The target is a DNA-binding protein from Archaea, or possibly one domain of it.

Target sequence: MKIEELKPRDTVDYLKGTIVDKQSPRKVETRNGRTLEVATATLEDETGTIPFTLWGKSIEEVKVGDVVEIKDAFINEFQGEPQLTLGKRGSMKVV

Starting minibinder: SEEALARIAVRTFVRMVKSGYSEKEINAFLESLSDRALERIVEFAIKNDEYAYMLTNLFQIAEKGAEDALDKLVDYFNGYYD

The two are predicted to dock like this:
């Protein structure tokens, strides 16, 4: 599957691309003292780019320049922007 | 009751998704909700894969002040990658 083929509400069985940007993580803290880091990366293939939301420890598992294989992901839209994120059974692997 | 209104909010969310409302329209609805209603929608989406694609949007909305909903989302995303 290629990035240009992705549409809002699509599920993605498999996608391969390069991490071409990764924004600095932001830390979210709840009033109960629980924390989570969130970062937005940019995934690129030969057809285009898509923002890719990374959560927690997955942020440190990739760096700019890495080629990744992604399985079982979702596409949705927030504030007019498409975004990719892993499903709960999804995976990301640096190849 | 507040819980009854939250159950109505869950049914409305489900109906909007199944009826093909745009994500802009669904997000506007979600932004109008109480923390209790948003929390129930988060719980529903966690348990129902068809709606899980909205969990990132729910997180982005809950960050604005829905603390109980946010707490459930933080737990979900922490457990998801660990």
């Amino acid at each position: 599957m290629k990035i240009e083929e992705l549409k809002p509400r699509d599920t993605v069985d498999y996608l391969k691309g390069t991490i071409v940007d990764k924004q600095s993580p932001r830390k979210v803290e709840t009033r109960n003292g629980r924390t989570l880091e969130v970062a937005t990366a940019t995934l690129e293939d030969e057809t285009g780019t898509i923002p890719f939301t990374l959560w927690g420890k997955s942020i440190e598992e990739v760096k700019v320049g890495d080629v990744v294989e992604i399985k079982d992901a979702f596409i949705n839209e927030f504030q007019g922007e498409p975004q990719l994120t892993l499903g709960k059974r999804g995976s990301m692997k640096v190849v | 009751s507040e819980e009854a209104l939250a159950r109505i909010a869950v049914r409305t969310f489900v109906r909007m998704v199944k009826s093909g409302y745009s994500e802009k329209e669904i997000n506007a609805f979600l932004e109008s909700l109480s923390d209790r209603a948003l929390e129930r929608i988060v719980e529903f989406a966690i348990k129902n894969d068809e709606y899980a694609y909205m969990l990132t949007n729910l997180f982005q909305i809950a960050e604005k002040g829905a603390e109980d909903a946010l707490d459930k989302l933080v737990d979900y995303f922490n457990g998801y990658y660990d």

The structures here were computed rather than measured, so every effect on binding is a prediction too.

The first design made the replacement E63D in the binder's helix 4, where the glutamate formed a salt bridge with the target's R26. Honestly, the prediction looked like a wash, and the starting design remained the current lead. The shorter aspartate still reached R26, suggesting some leeway in length here.

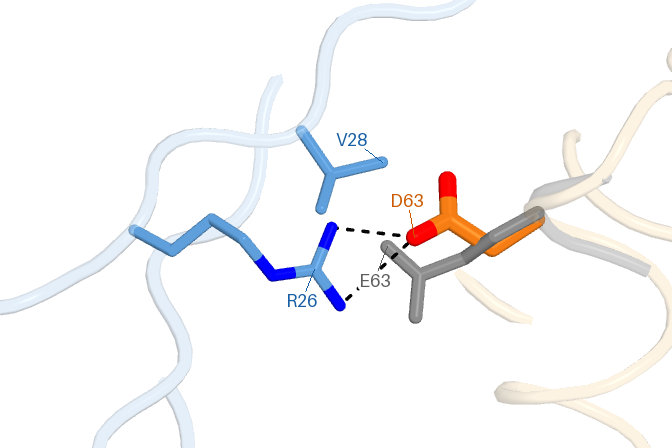
E63D beside the target's R26 and V28, with the old side chain in gray, the new one in orange and target residues in blue. Here and below, any dashes link polar atoms that lie close in one sampled model; the text counts only contacts that most of the models share.

Next came N27D in helix 2. The asparagine hydrogen-bonded to the backbone of the target's E77 and rested against its F78. Grafting this onto the current lead left the predicted grip about the same, and it was set aside. Aspartate, which has no side-chain hydrogen to donate, lost the bond but kept the F78 contact.

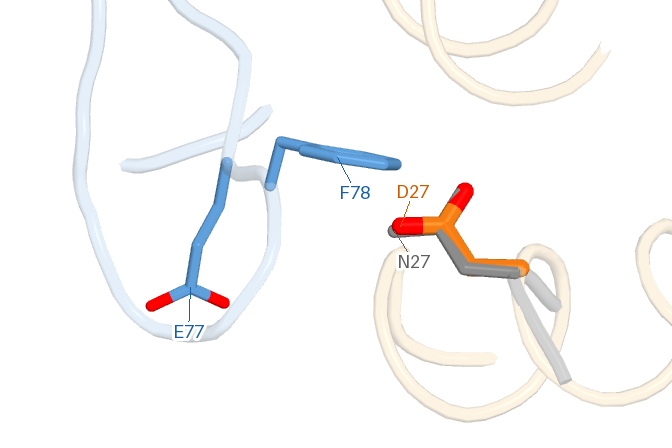
N27D with the target's E77 and F78.

The third design combined E23Y, F59I, D68W and D82E. On the target, E23 (helix 2) touched N76 and E77, F59 (helix 4) nestled among V28, L36, V38 and W55, and D68 (helix 5) paired with R31. The binder's terminal D82 had no lasting contact. Affinity was estimated to be lower than the current lead's, and the design was dropped. Y23 still met the target's E77, W68 and E82 found no partner, and I59 retained only W55. Isoleucine probably covered that hydrophobic patch less well, though the blame cannot be pinned on one replacement.

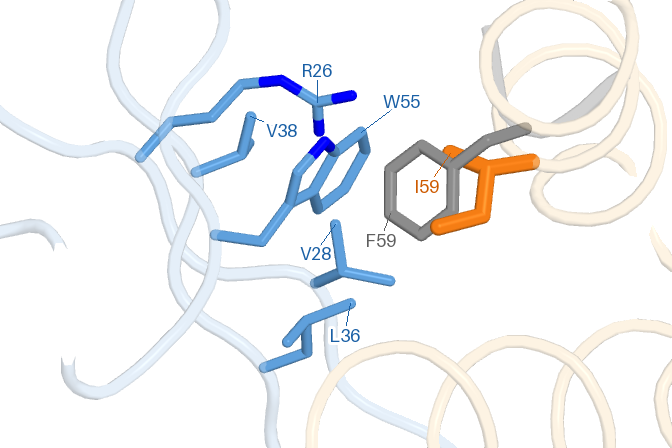
F59I with the target's R26, V28, L36, V38 and W55.

D68N and Y80M followed, changing the partner of the target's R31 and a tyrosine in the binder's tail that had no steady hold on the target. In the model, the pair looked like a wash and was not kept. N68 gave up the salt bridge, while M80 settled against the target's L86, G87 and K88. These changes may have cancelled, or neither may have mattered much.

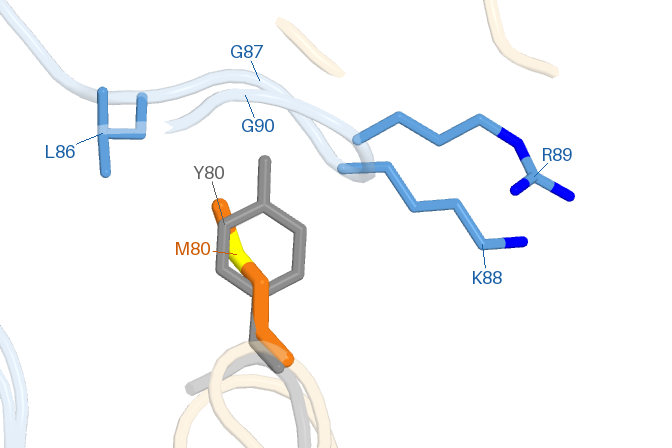
Y80M with the target's L86, G87, K88, R89 and G90.

E63L returned to the helix 4 glutamate that paired with the target's R26. It left the modelled grip essentially unchanged, so the current lead stood. Leucine traded the salt bridge for contact with the target's V28. With both aspartate and leucine tolerated, the charge here seemed optional.

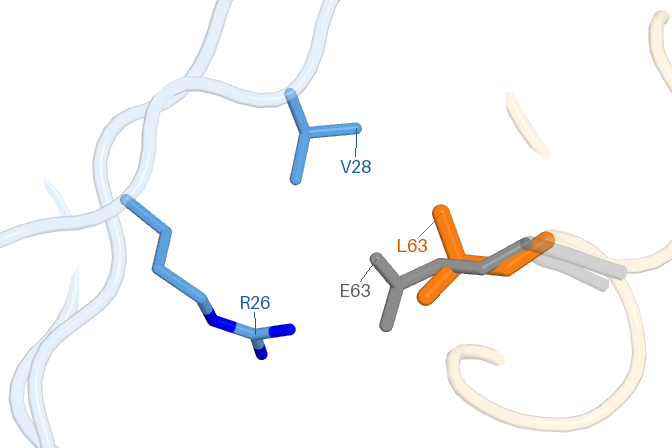
E63L with the target's R26 and V28.

D68L put a hydrophobic side chain in place of the helix 5 aspartate bridging to the target's R31. Estimated affinity was close to the current lead's, and the replacement was left behind. Leucine made no lasting target contact, so this salt bridge was probably worth little, as is common for ion pairs exposed to water.

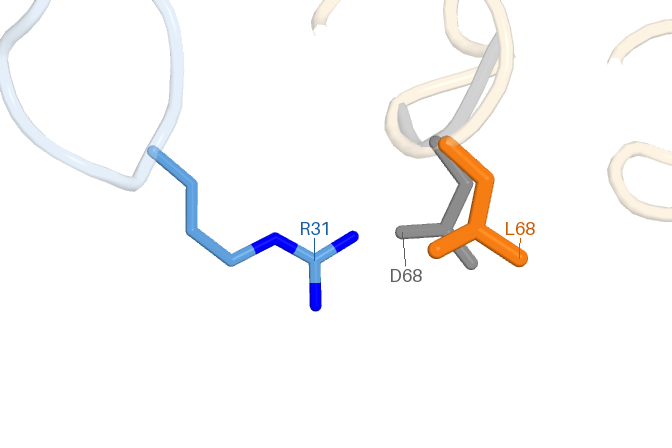
D68L with the target's R31.

Another design brought together A52E and Y53R in helix 4 with E67A and L70I in helix 5. A52 had touched the target's F74, Y53 its R9, F74 and N76, E67 its R31, and L70 its V28 and T30. Honestly, the computed result looked like a draw, and none of them carried forward. E52 extended to the target's G87 and K88, and R53 hydrogen-bonded to the backbone of its R9 and D10. A67 lost a hydrogen bond to the target's R31, and I70 lost touch with its T30. Gains and losses may have balanced.

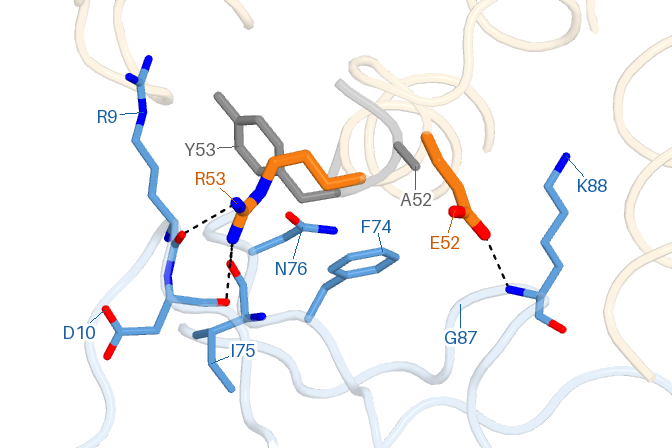
Y53R and A52E with the target's R9, D10, F74, I75, N76, G87 and K88.

Y81D changed a tail residue with no steady target contact. Adding it left the predicted hold much as it was, and the starting design stayed in front. D81 lay against the target's K57 and hydrogen-bonded to its backbone, but the binder's D49 lost its salt bridges to the target's K88 and R89, perhaps offsetting any benefit.

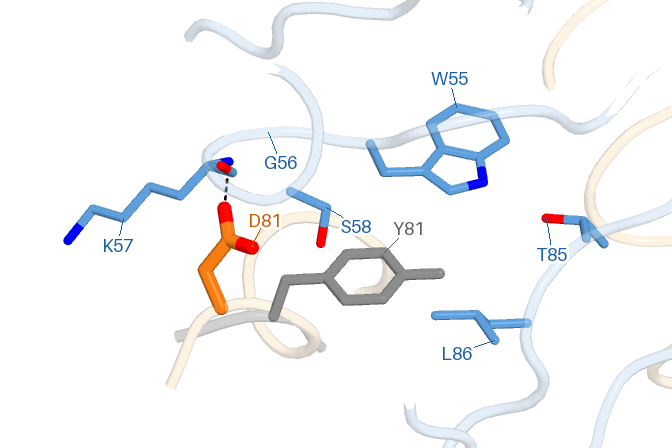
Y81D with the target's W55, G56, K57, S58, T85 and L86.

Q60Y and D71E came as a pair. Q60, in helix 4, touched the target's F78 and hydrogen-bonded to its Q83. D71, in helix 5, hydrogen-bonded to the target's T30 and N32 and formed a salt bridge with its R34. Affinity was estimated to be higher, and this became the current lead. Y60 kept the Q83 bond while lying against both F78 and Q83, whereas E71 touched T30 and N32 without the old polar bonds. The broad aromatic ring is a plausible source of the gain, but neither replacement was tested alone.

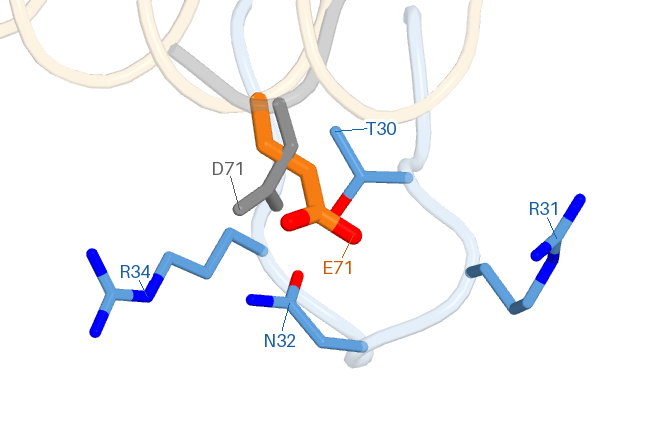
D71E with the target's T30, R31, N32 and R34.

The next design carried I46L, F59N, E67Y and L70D. The backbone of I46, in helix 3, hydrogen-bonded to the target's K88. F59 covered the target's patch around L36 and W55, E67 held its R31, and L70 leaned on its V28 and T30. This looked like a big step backward in the prediction and was discarded. The model could not place the binder reliably, leaving no new contacts to read. Putting polar groups at 59 and 70 against a largely hydrophobic surface is a likely cause, though the other replacements may have contributed.

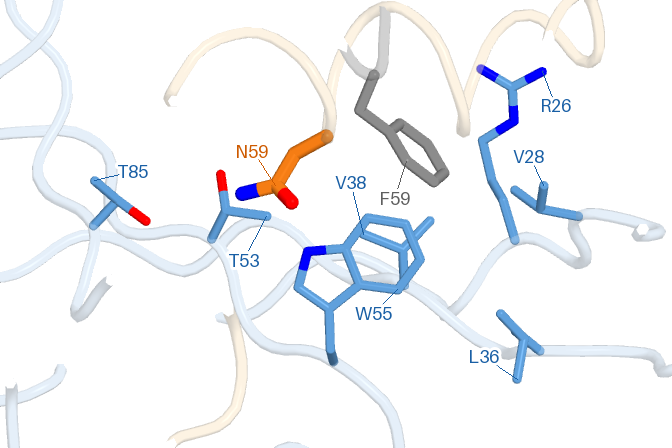
F59N with the target's R26, V28, L36, V38, T53, W55 and T85.

Then came E3D, E23F, N27D and M54Y. E3 (helix 1) and M54 (helix 4) had no steady target contact, while E23 sat against the target's E77 and N27 against its F78. Grafting these onto the current lead improved its predicted grip, and all were carried forward. F23 spread across the target's P8, R9, N76 and E77, D27 stayed on its F78, and D3 and Y54 remained off the interface. E23F is the most tempting explanation, since it added contact surface and removed a negative charge beside the target's E77. N27D had been neutral alone in the starting design, but E23F itself was never isolated.

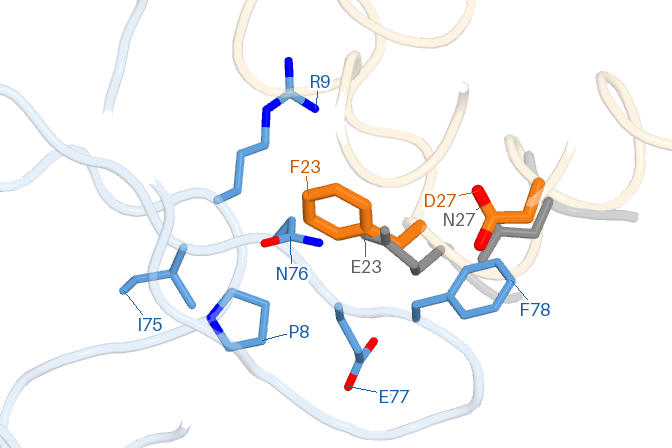
E23F and N27D with the target's P8, R9, I75, N76, E77 and F78.

T56Y changed a helix 4 threonine that touched the target's W55 and N76 and hydrogen-bonded to its T85. The variant's estimated affinity fell below the current lead's, so it was dropped. Tyrosine reached the target's W55, F74 and T85 and bonded to the backbone of its L86. Those contacts do not explain the decline, though the ring may have been too bulky for this central spot.

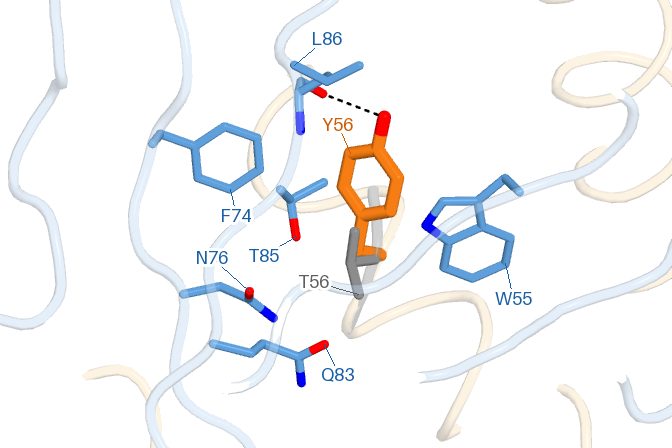
T56Y with the target's W55, F74, N76, Q83, T85 and L86.

V17I altered a helix 1 residue whose backbone hydrogen-bonded to the target's R9. As modelled, it looked like a wash, and valine stayed. Isoleucine made the same bond, as one might expect of a main-chain contact.

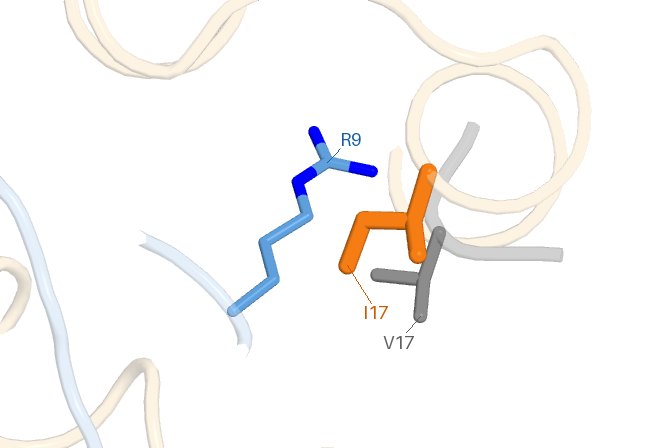
V17I with the target's R9.

F23W was then combined with E71D, V74P and N78D, all three in helix 5. F23 covered the target's P8, R9, N76 and E77. In the current lead, E71 met the target's T30, R31 and N32, V74 its T30, R34 and L36, and N78 the backbone of its T35. Together they greatly loosened the predicted grip and were rejected. W23 added the target's F74 and D71 still paired with its R31, but P74 lost its L36 and D78 only grazed the surface, without the T35 bond. Proline well inside a helix breaks backbone hydrogen bonding, making V74P a suspect, though not a proven one.

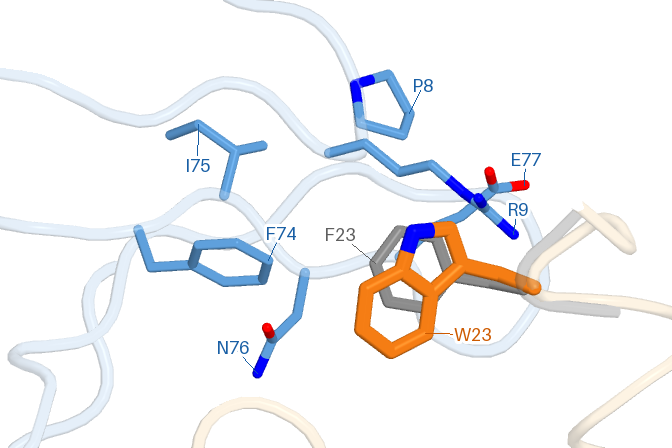
F23W with the target's P8, R9, F74, I75, N76 and E77.

E71I replaced the helix 5 glutamate that lay against the target's T30 and N32 and bridged to its R31. Affinity was estimated to be near the current lead's, and glutamate was retained. Isoleucine kept the T30 and N32 contacts, suggesting that this salt bridge was dispensable too.

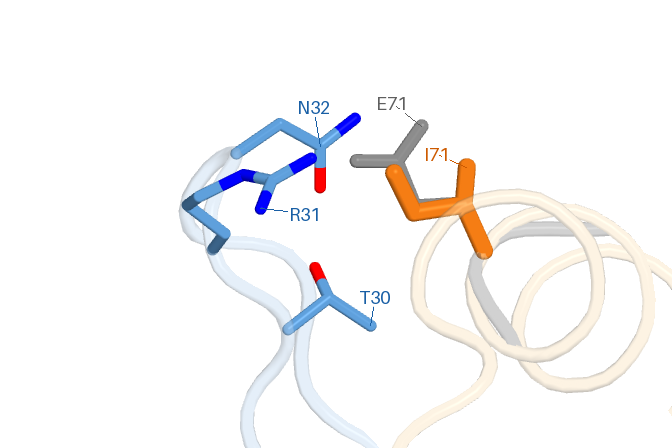
E71I with the target's T30, R31 and N32.

T56P revisited the helix 4 threonine beside the target's W55, N76 and T85. Honestly, the prediction looked like an improvement, and it became the current lead. Proline gave up the T85 hydrogen bond but fitted against the target's W55, F74, N76 and T85. The binder's Y60 also picked up W55, and its Y53 regained a bond to the target's R9. Both shifts had appeared with T56Y as well, so the difference more likely lay in proline's compact, nonpolar shape.

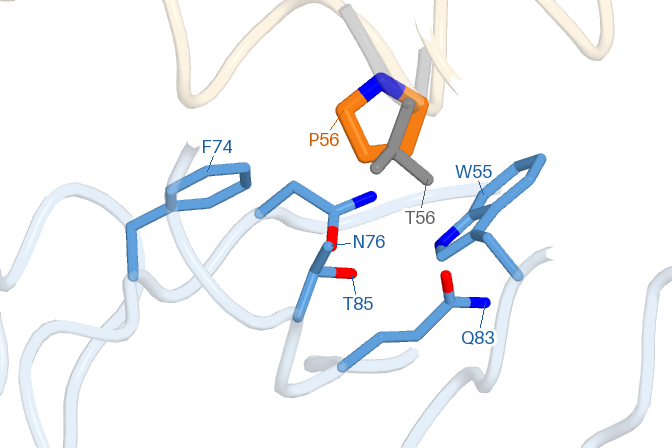
T56P with the target's W55, F74, N76, Q83 and T85.

V17T put a polar side chain at the helix 1 position whose backbone bonded to the target's R9. The computed grip stayed about the same, and the replacement was not adopted. The bond survived again, suggesting little preference among these similarly shaped side chains.

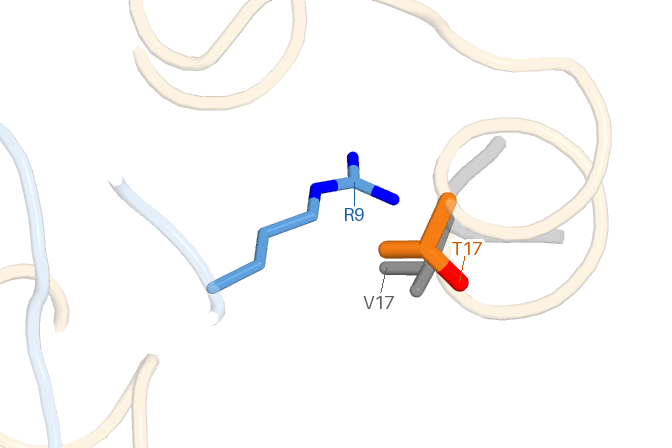
V17T with the target's R9.

The best design overall therefore carried E3D, E23F, N27D, M54Y, T56P, Q60Y and D71E. It was predicted to bind far better than the starting design, with a confidently modelled interface.

Final sequence: SEDALARIAVRTFVRMVKSGYSFKEIDAFLESLSDRALERIVEFAIKNDEYAYYLPNLFYIAEKGAEDALEKLVDYFNGYYD

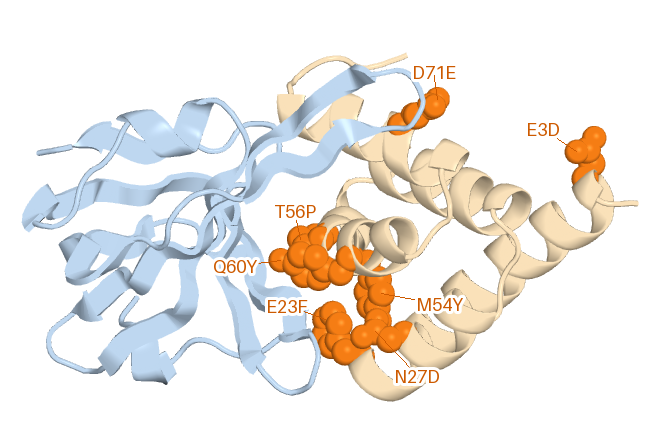
The final complex, with the target in pale blue, the binder in pale orange and side chains that differ from the start as orange spheres.

For this target, the predictions favor a hydrophobic center built from binder helices 4 and 5. F59, L70, V74 and F77 covered the target's surface around V28, L36, V38 and W55, and a compact proline at 56 fitted beside its W55 and F74. Aromatic side chains appeared to suit the neighboring surface, with binder F23 over the target's P8, R9, N76 and E77, and binder Y60 by its W55, F78 and Q83, although both arrived with other replacements.

Around that center, the binder's N57 and N78 supplied hydrogen bonds, and its D49 and D75 paired with the target's R89 and R34, but none was tested alone. Charges at binder positions 63, 68 and 71 could each be removed with little predicted cost. The clearest thing to avoid is a bulky ring at 56. With less certainty, since the evidence came from combined replacements, the predictions also argue against shrinking F59, making 59 or 70 polar, and putting proline at 74.